# Interface substitutions in a minibinder for a bacterial recombinase

The target was a bacterial resolvase/invertase-type recombinase catalytic domain-containing protein.

Target sequence: MLVGYSRTALVQPEEDGDLEFEALKNYGCHEENIYQEQTASSDERYQLHMALNCLRKDDKFIVNKLSSLGYQPEDFEKVFQHIEKKSSYLVILDIAGQELDSSNKHGQSMLVSLKAMAGINFEFLREKKLEEIRLKRDKLA

Starting minibinder: MSEREKRRARRAIKARAEERMEEQKEEIEEIKERRGVSDEEAERIFDRIVDRYTELFAEQVEENGWDAKEQELLMQLAVEFIAMALFQLLLL

In silico complex, binder last:
Amino acid sequence: MLVGYSRTALVQPEEDGDLEFEALKNYGCHEENIYQEQTASSDERYQLHMALNCLRKDDKFIVNKLSSLGYQPEDFEKVFQHIEKKSSYLVILDIAGQELDSSNKHGQSMLVSLKAMAGINFEFLREKKLEEIRLKRDKLA
Amino acid sequence: MSEREKRRARRAIKARAEERMEEQKEEIEEIKERRGVSDEEAERIFDRIVDRYTELFAEQVEENGWDAKEQELLMQLAVEFIAMALFQLLLL
């Protein structure tokens, strides 16, 4: 089954959402399997959760672009974990004019690279937090 | 990847990341002002992030034998995560 997800920011025109919806249909998603929302970055993404929860083994989760998955490392990690738990696949329609599709061997290797890049952000966050703890101890001394 | 190829990749990644950051220049400058981050400190943070993503890029290209098409996709991924990392480190 092809499960489409489209998310646009509140500042984006409504037409952007229509274009994303059409791109998911053109890929092959049936309208009833497209979950769409328009949210601020801080808002709860109810449609994302519904789309991820309906995934079954060998389903494809299709999004238009990288930012559809989120804006913070933890957003990406949650999606990756859910797709893996369901034994499903990730499709990103447009990264630099190219599709990422983890259902094939080539795309699976590219997904590994994507996960590795997301993981580096956690390295930087950990380093920053440890520095802040050290600086606070120095001030209290 | 050879040291020459790595240096070429770093220059390309950095240039693209700078272009990507230009799209959000006003927001970045506002954060730097609010957090008291100097231009020199912000550049140092940015260069460290670029170095780390360049290292990973080179590792992935070598492990998988990616050609120019796949390297283009991978480079765009690196650029987007560099931007994300910079914002997070400036805000903390």

All structures and binding outcomes below are computed predictions rather than measurements.

## The faces of binder helices 2 and 3

Round 1 changed the starting design, the current lead, by R to Y at position 48, Y to W at 53 and L to V at 89, and was predicted to impair binding severely. In helix 2, Y48 lacked the salt bridge to target E127, and W53 lacked tyrosine's hydrogen bonds to target N121 and the M117 backbone. V89, in helix 3, traded target F124 and K128 for L125, and the binder shifted.

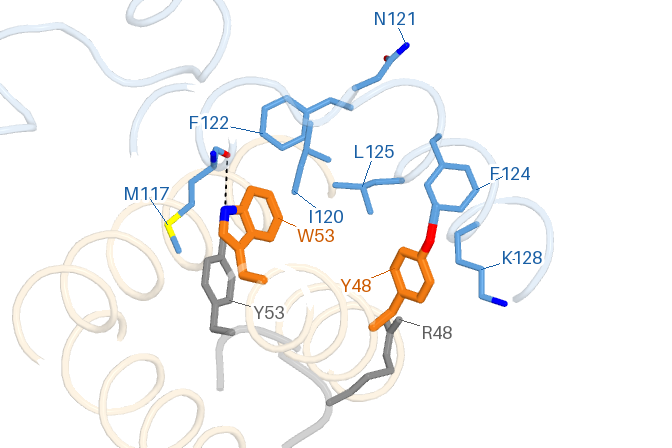
Y to W at 53 and R to Y at 48 near target M117, N121 and F124, with old side chains gray, new ones orange and target residues blue. These views use one predicted model apiece and draw its polar contacts as dashes; some don't hold up in repeat predictions, and the text doesn't count them.

Round 2 placed E to R at position 80, F to Y at 81 and Q to N at 88 in helix 3, a set strongly disfavored by the calculation. R80 only grazed target L66, Y81 lost target L114, and the shorter N88 lost target P73. An added hydroxyl may suit the nonpolar surroundings of position 81 poorly.

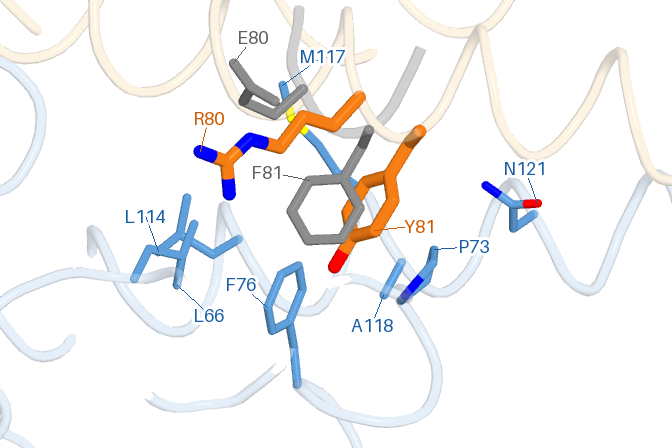
F to Y at 81 and E to R at 80 near target L66, F76 and L114.

In round 3, Y to S at position 53, L to M at 74 and A to S at 85 were predicted to be highly deleterious. Serine at 53 gave up the ring's contact with target M117 and its hydrogen bonds. M74 moved from target M117 to M110 and S113. A new hydrogen bond from S85 to target N121 apparently could not compensate.

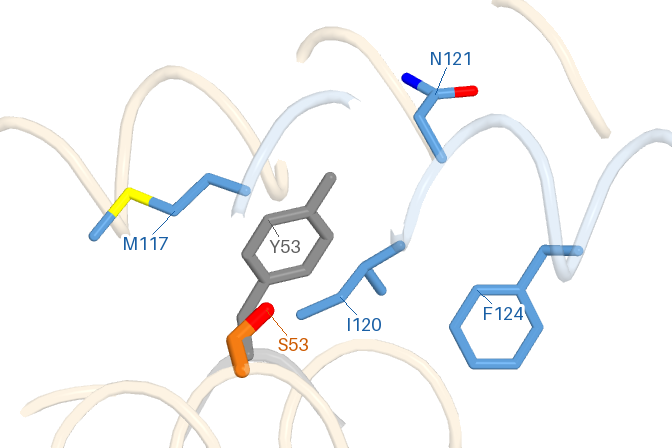
Y to S at 53 near target M117, I120 and N121.

## The far end of helix 3 and its neighbors

Round 4 paired R to Q at position 52 with M to F at 84 and was predicted to diminish binding sharply. The neutral Q52 lost the salt bridge to target E123 and contact with I120. F84 kept target F76 but left Y71 and Q72.

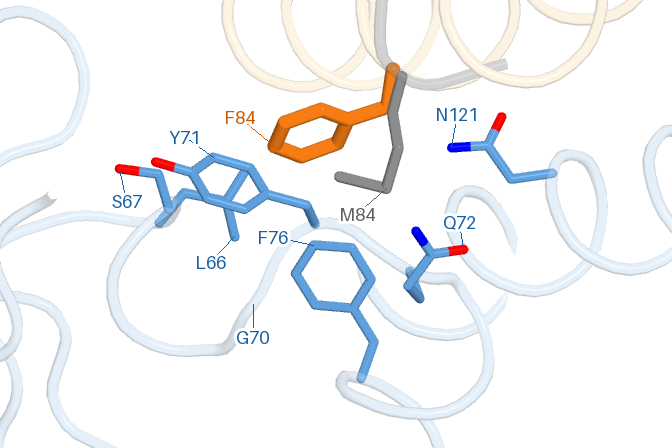
M to F at 84 near target Y71, Q72 and F76.

Round 5, M to I at position 84 with L to A at 92 in the terminal loop, was predicted to be neutral, and the current lead stayed. A92 lost target L125 but kept K128. I84, like F84, retained only target F76, so losing Y71 and Q72 probably did not explain round 4 by itself.

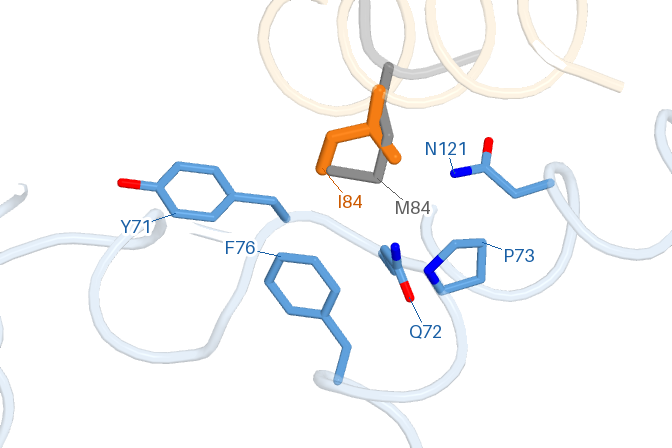
M to I at 84 near target Y71, Q72 and F76.

For round 6, R to K at position 48, A to T at 78 and L to F at 89 were heavily disfavored by the calculation. K48 preserved the salt bridge, F89 still met target F124 and K128, and T78 drew back from target M117. Binder K69 lost its backbone hydrogen bond to target Q98, but these modest changes did not explain so large a drop.

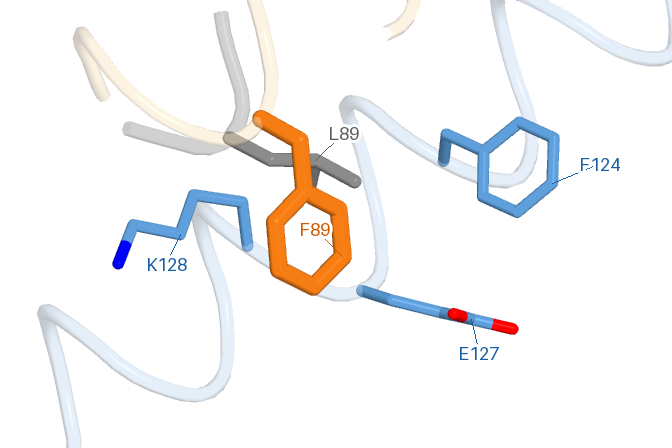
L to F at 89 near target F124, E127 and K128.

## The beginning and middle of helix 3

Round 7 introduced E to N at position 70 and L to R at 73, which were predicted to impair binding. N70 lacked the hydrogen bond to target H106. R73 bonded to the backbone of target E99 but left I95, suggesting that a charged group was a poor exchange for hydrophobic contact.

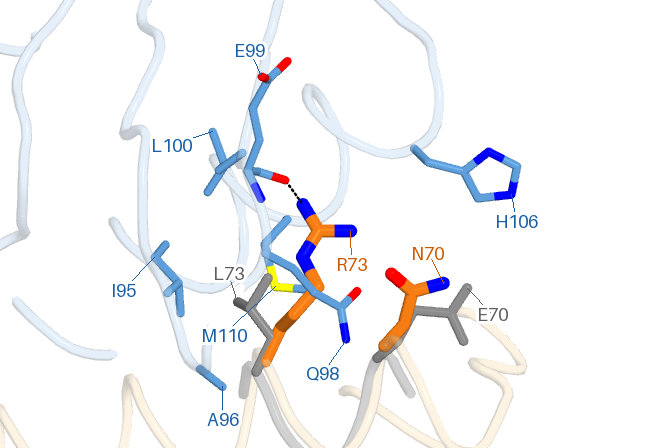
L to R at 73 and E to N at 70 near target I95, E99 and H106.

The round 8 substitutions, E to N at position 72, A to Y at 78 and L to K at 89, were predicted to be deleterious. Position 72 had hardly contacted the target, and Y78 met target M117 as alanine had. K89 gained a salt bridge to target E127 and a backbone hydrogen bond to K128, but binder K69 detached from target Q98, possibly offsetting them.

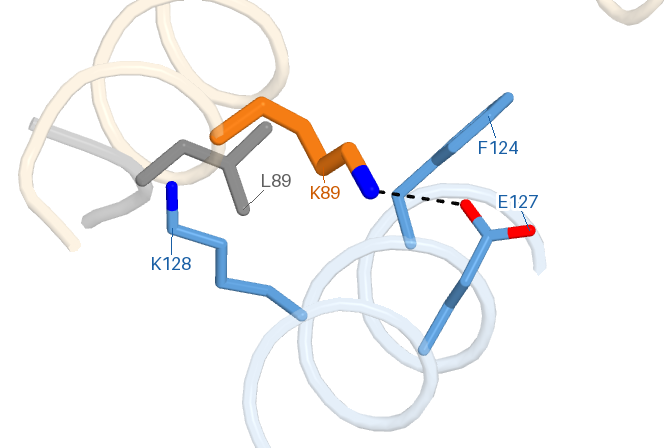
L to K at 89 near target F124, E127 and K128.

In round 9, L to V at position 56 and A to Y at 78 were predicted to diminish binding greatly. The shorter V56, in helix 2, lost target A116 and M117. Y78 formed a hydrogen bond to target S113, while binder Q60 lost its own and the binder moved. Tyrosine may have been too bulky for an alanine site.

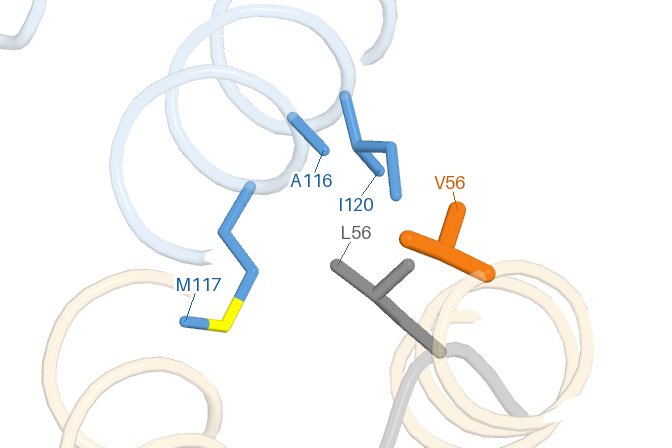
L to V at 56 near target A116, M117 and I120.

Round 10 combined L to M at position 73 with L to F at 74. The pair was predicted to boost binding and became the current lead. M73 kept leucine's contacts with target I95, Q98 and M110, while F74 extended from target M117 to S113, plausibly filling the interface better. Binder W66 gained a hydrogen bond to target S109, and the F81 backbone gained one to target N121. The binder's R52 salt bridge and K69 hydrogen bond disappeared, so neither seemed essential.

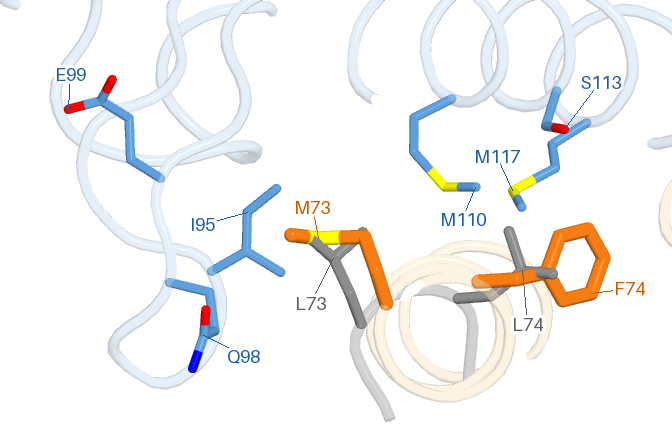
L to M at 73 and L to F at 74 near target I95, M110, S113 and M117.

## Helix 2 and adjoining positions

Round 11 made Y to T at position 53 and A to N at 85, and was predicted to impair binding markedly. N85 added contact with target F124, but T53 merely brushed target I120 and made no hydrogen bonds. As in round 3, a small hydroxyl-bearing residue seemed unable to match tyrosine's reach.

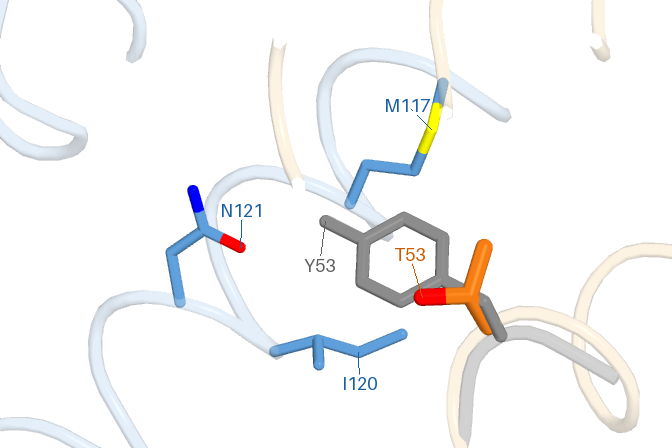
Y to T at 53 near target M117, I120 and N121.

In round 12, Q to H at position 60, N to F at 64 and F to I at 87 were predicted to be beneficial, and all were carried into the current lead. H60 kept the hydrogen bond to target S113 and added contact with V112 and S113. F64 covered target S109 and V112, where asparagine had only skimmed S109. I87 lay marginally against target Y71. Covering the nonpolar V112 with rings was a likely contributor, although no substitution was tested alone.

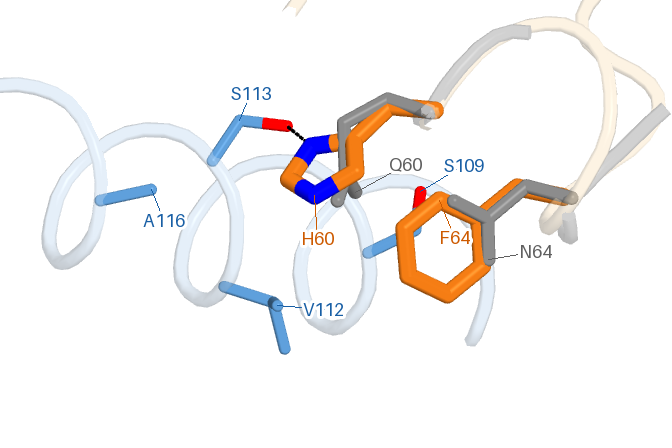
Q to H at 60 and N to F at 64 near target S109, V112 and S113.

## Along helix 3 to the terminal loop

Round 13, K to Q at position 69 with F to T at 74, was disfavored by the calculation. Q69 sat closer against target Q98, but T74 touched only target M110, leaving S113 and M117. The small polar residue probably underfilled the space the ring had occupied.

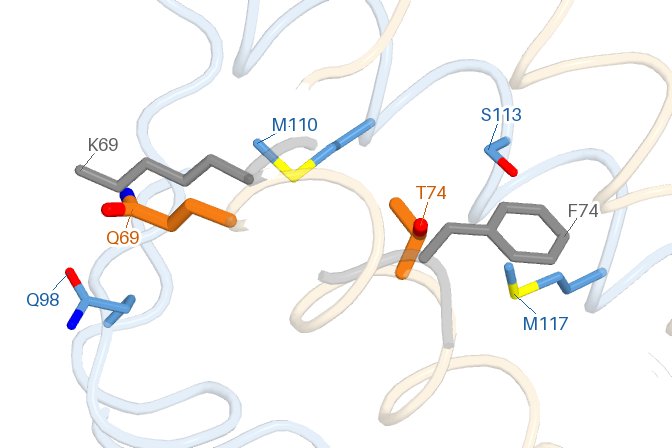
F to T at 74 and K to Q at 69 near target Q98, S113 and M117.

E to K at position 80 and F to V at 81, in round 14, were predicted to diminish binding. K80 still met target L66 despite the charge reversal. V81 kept target M117 and the backbone hydrogen bond but lost L66, F76, L114 and A118, making reduced hydrophobic contact the likelier cause.

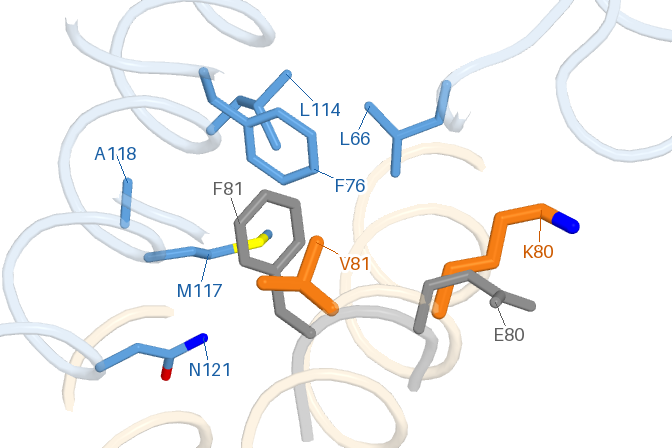
F to V at 81 and E to K at 80 near target L66, F76, L114 and A118.

Round 15 applied F to L at position 74 and F to I at 81, with a deleterious predicted effect. L74 touched target M110 and M117 but not S113. I81 reached target L66, F76 and M117, yet lost L114, A118 and the bond to N121. Aliphatic side chains appeared to replace these rings only partly.

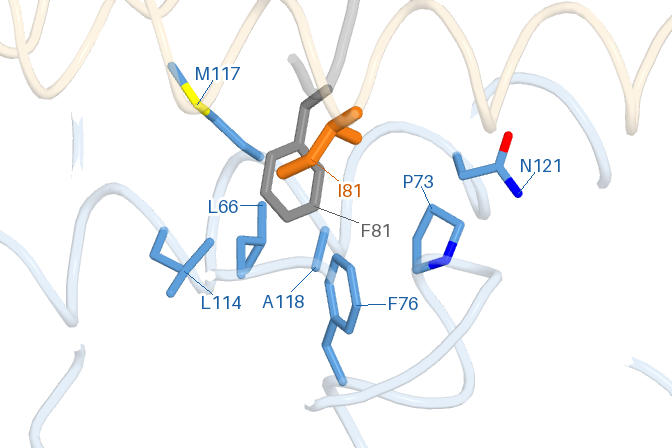
F to I at 81 near target F76, L114, M117 and A118.

In round 16, R to F at position 48, Q to T at 88 and L to F at 92 were predicted to impair binding. F48 kept target F124 but could not form the salt bridge to E127. The shorter T88 lost glutamine's hydrogen bond to the target Y71 backbone, and F92 lost target K129. The missing polar bonds may have accounted for the decline.

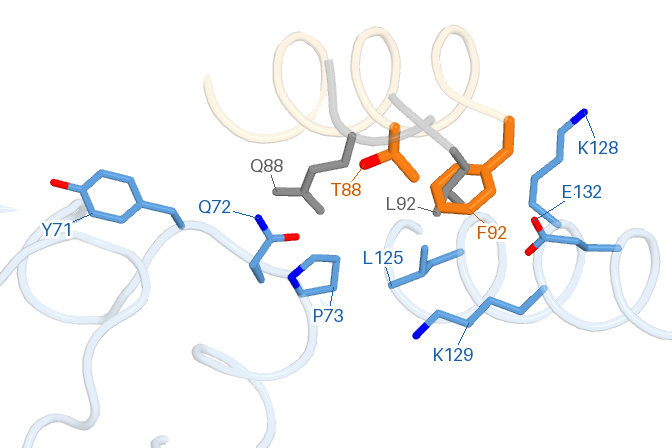
L to F at 92 and Q to T at 88 near target Y71, L125 and K129.

## The resulting interface

The best design was that of round 12, which also carried the round 10 substitutions. It was predicted to bind far better than the starting design, with a confidently modelled interface.

Final sequence: MSEREKRRARRAIKARAEERMEEQKEEIEEIKERRGVSDEEAERIFDRIVDRYTELFAEHVEEFGWDAKEQEMFMQLAVEFIAMALIQLLLL

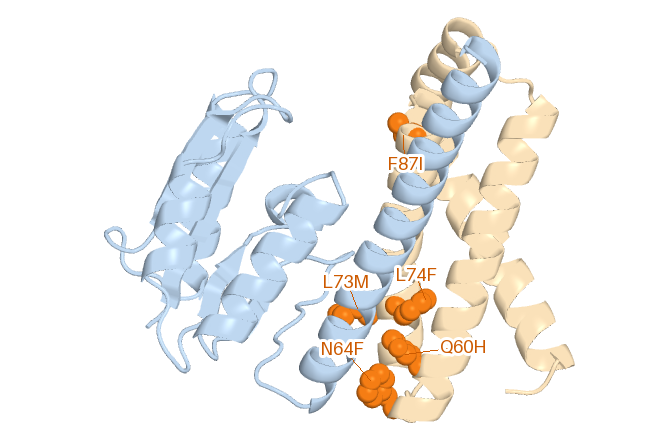
The final complex, with the target pale blue, the binder pale orange and side chains differing from the start as orange spheres.

Because substitutions were always combined, preferences at single positions remained inferences. The predictions favored a hydrophobic core around target M117, with phenylalanine at binder positions 74 and 81, L77 between them and methionine at 73 against target I95 and M110. On helix 2, they favored Y53 for its ring and hydrogen bonds, L56 against target A116 and I120, and rings at 60 and 64 over target V112. At the edges, the favored design retained polar links from binder R48, W66, E70 and Q88 to target E127, S109, H106 and Y71, respectively.

Positions 84 and 92 tolerated isoleucine and alanine together. The calculation disfavored designs that replaced Y53, F81 or L89, shrank 56 or 74, enlarged A78 or A85, or put arginine at 73, even when new polar contacts formed.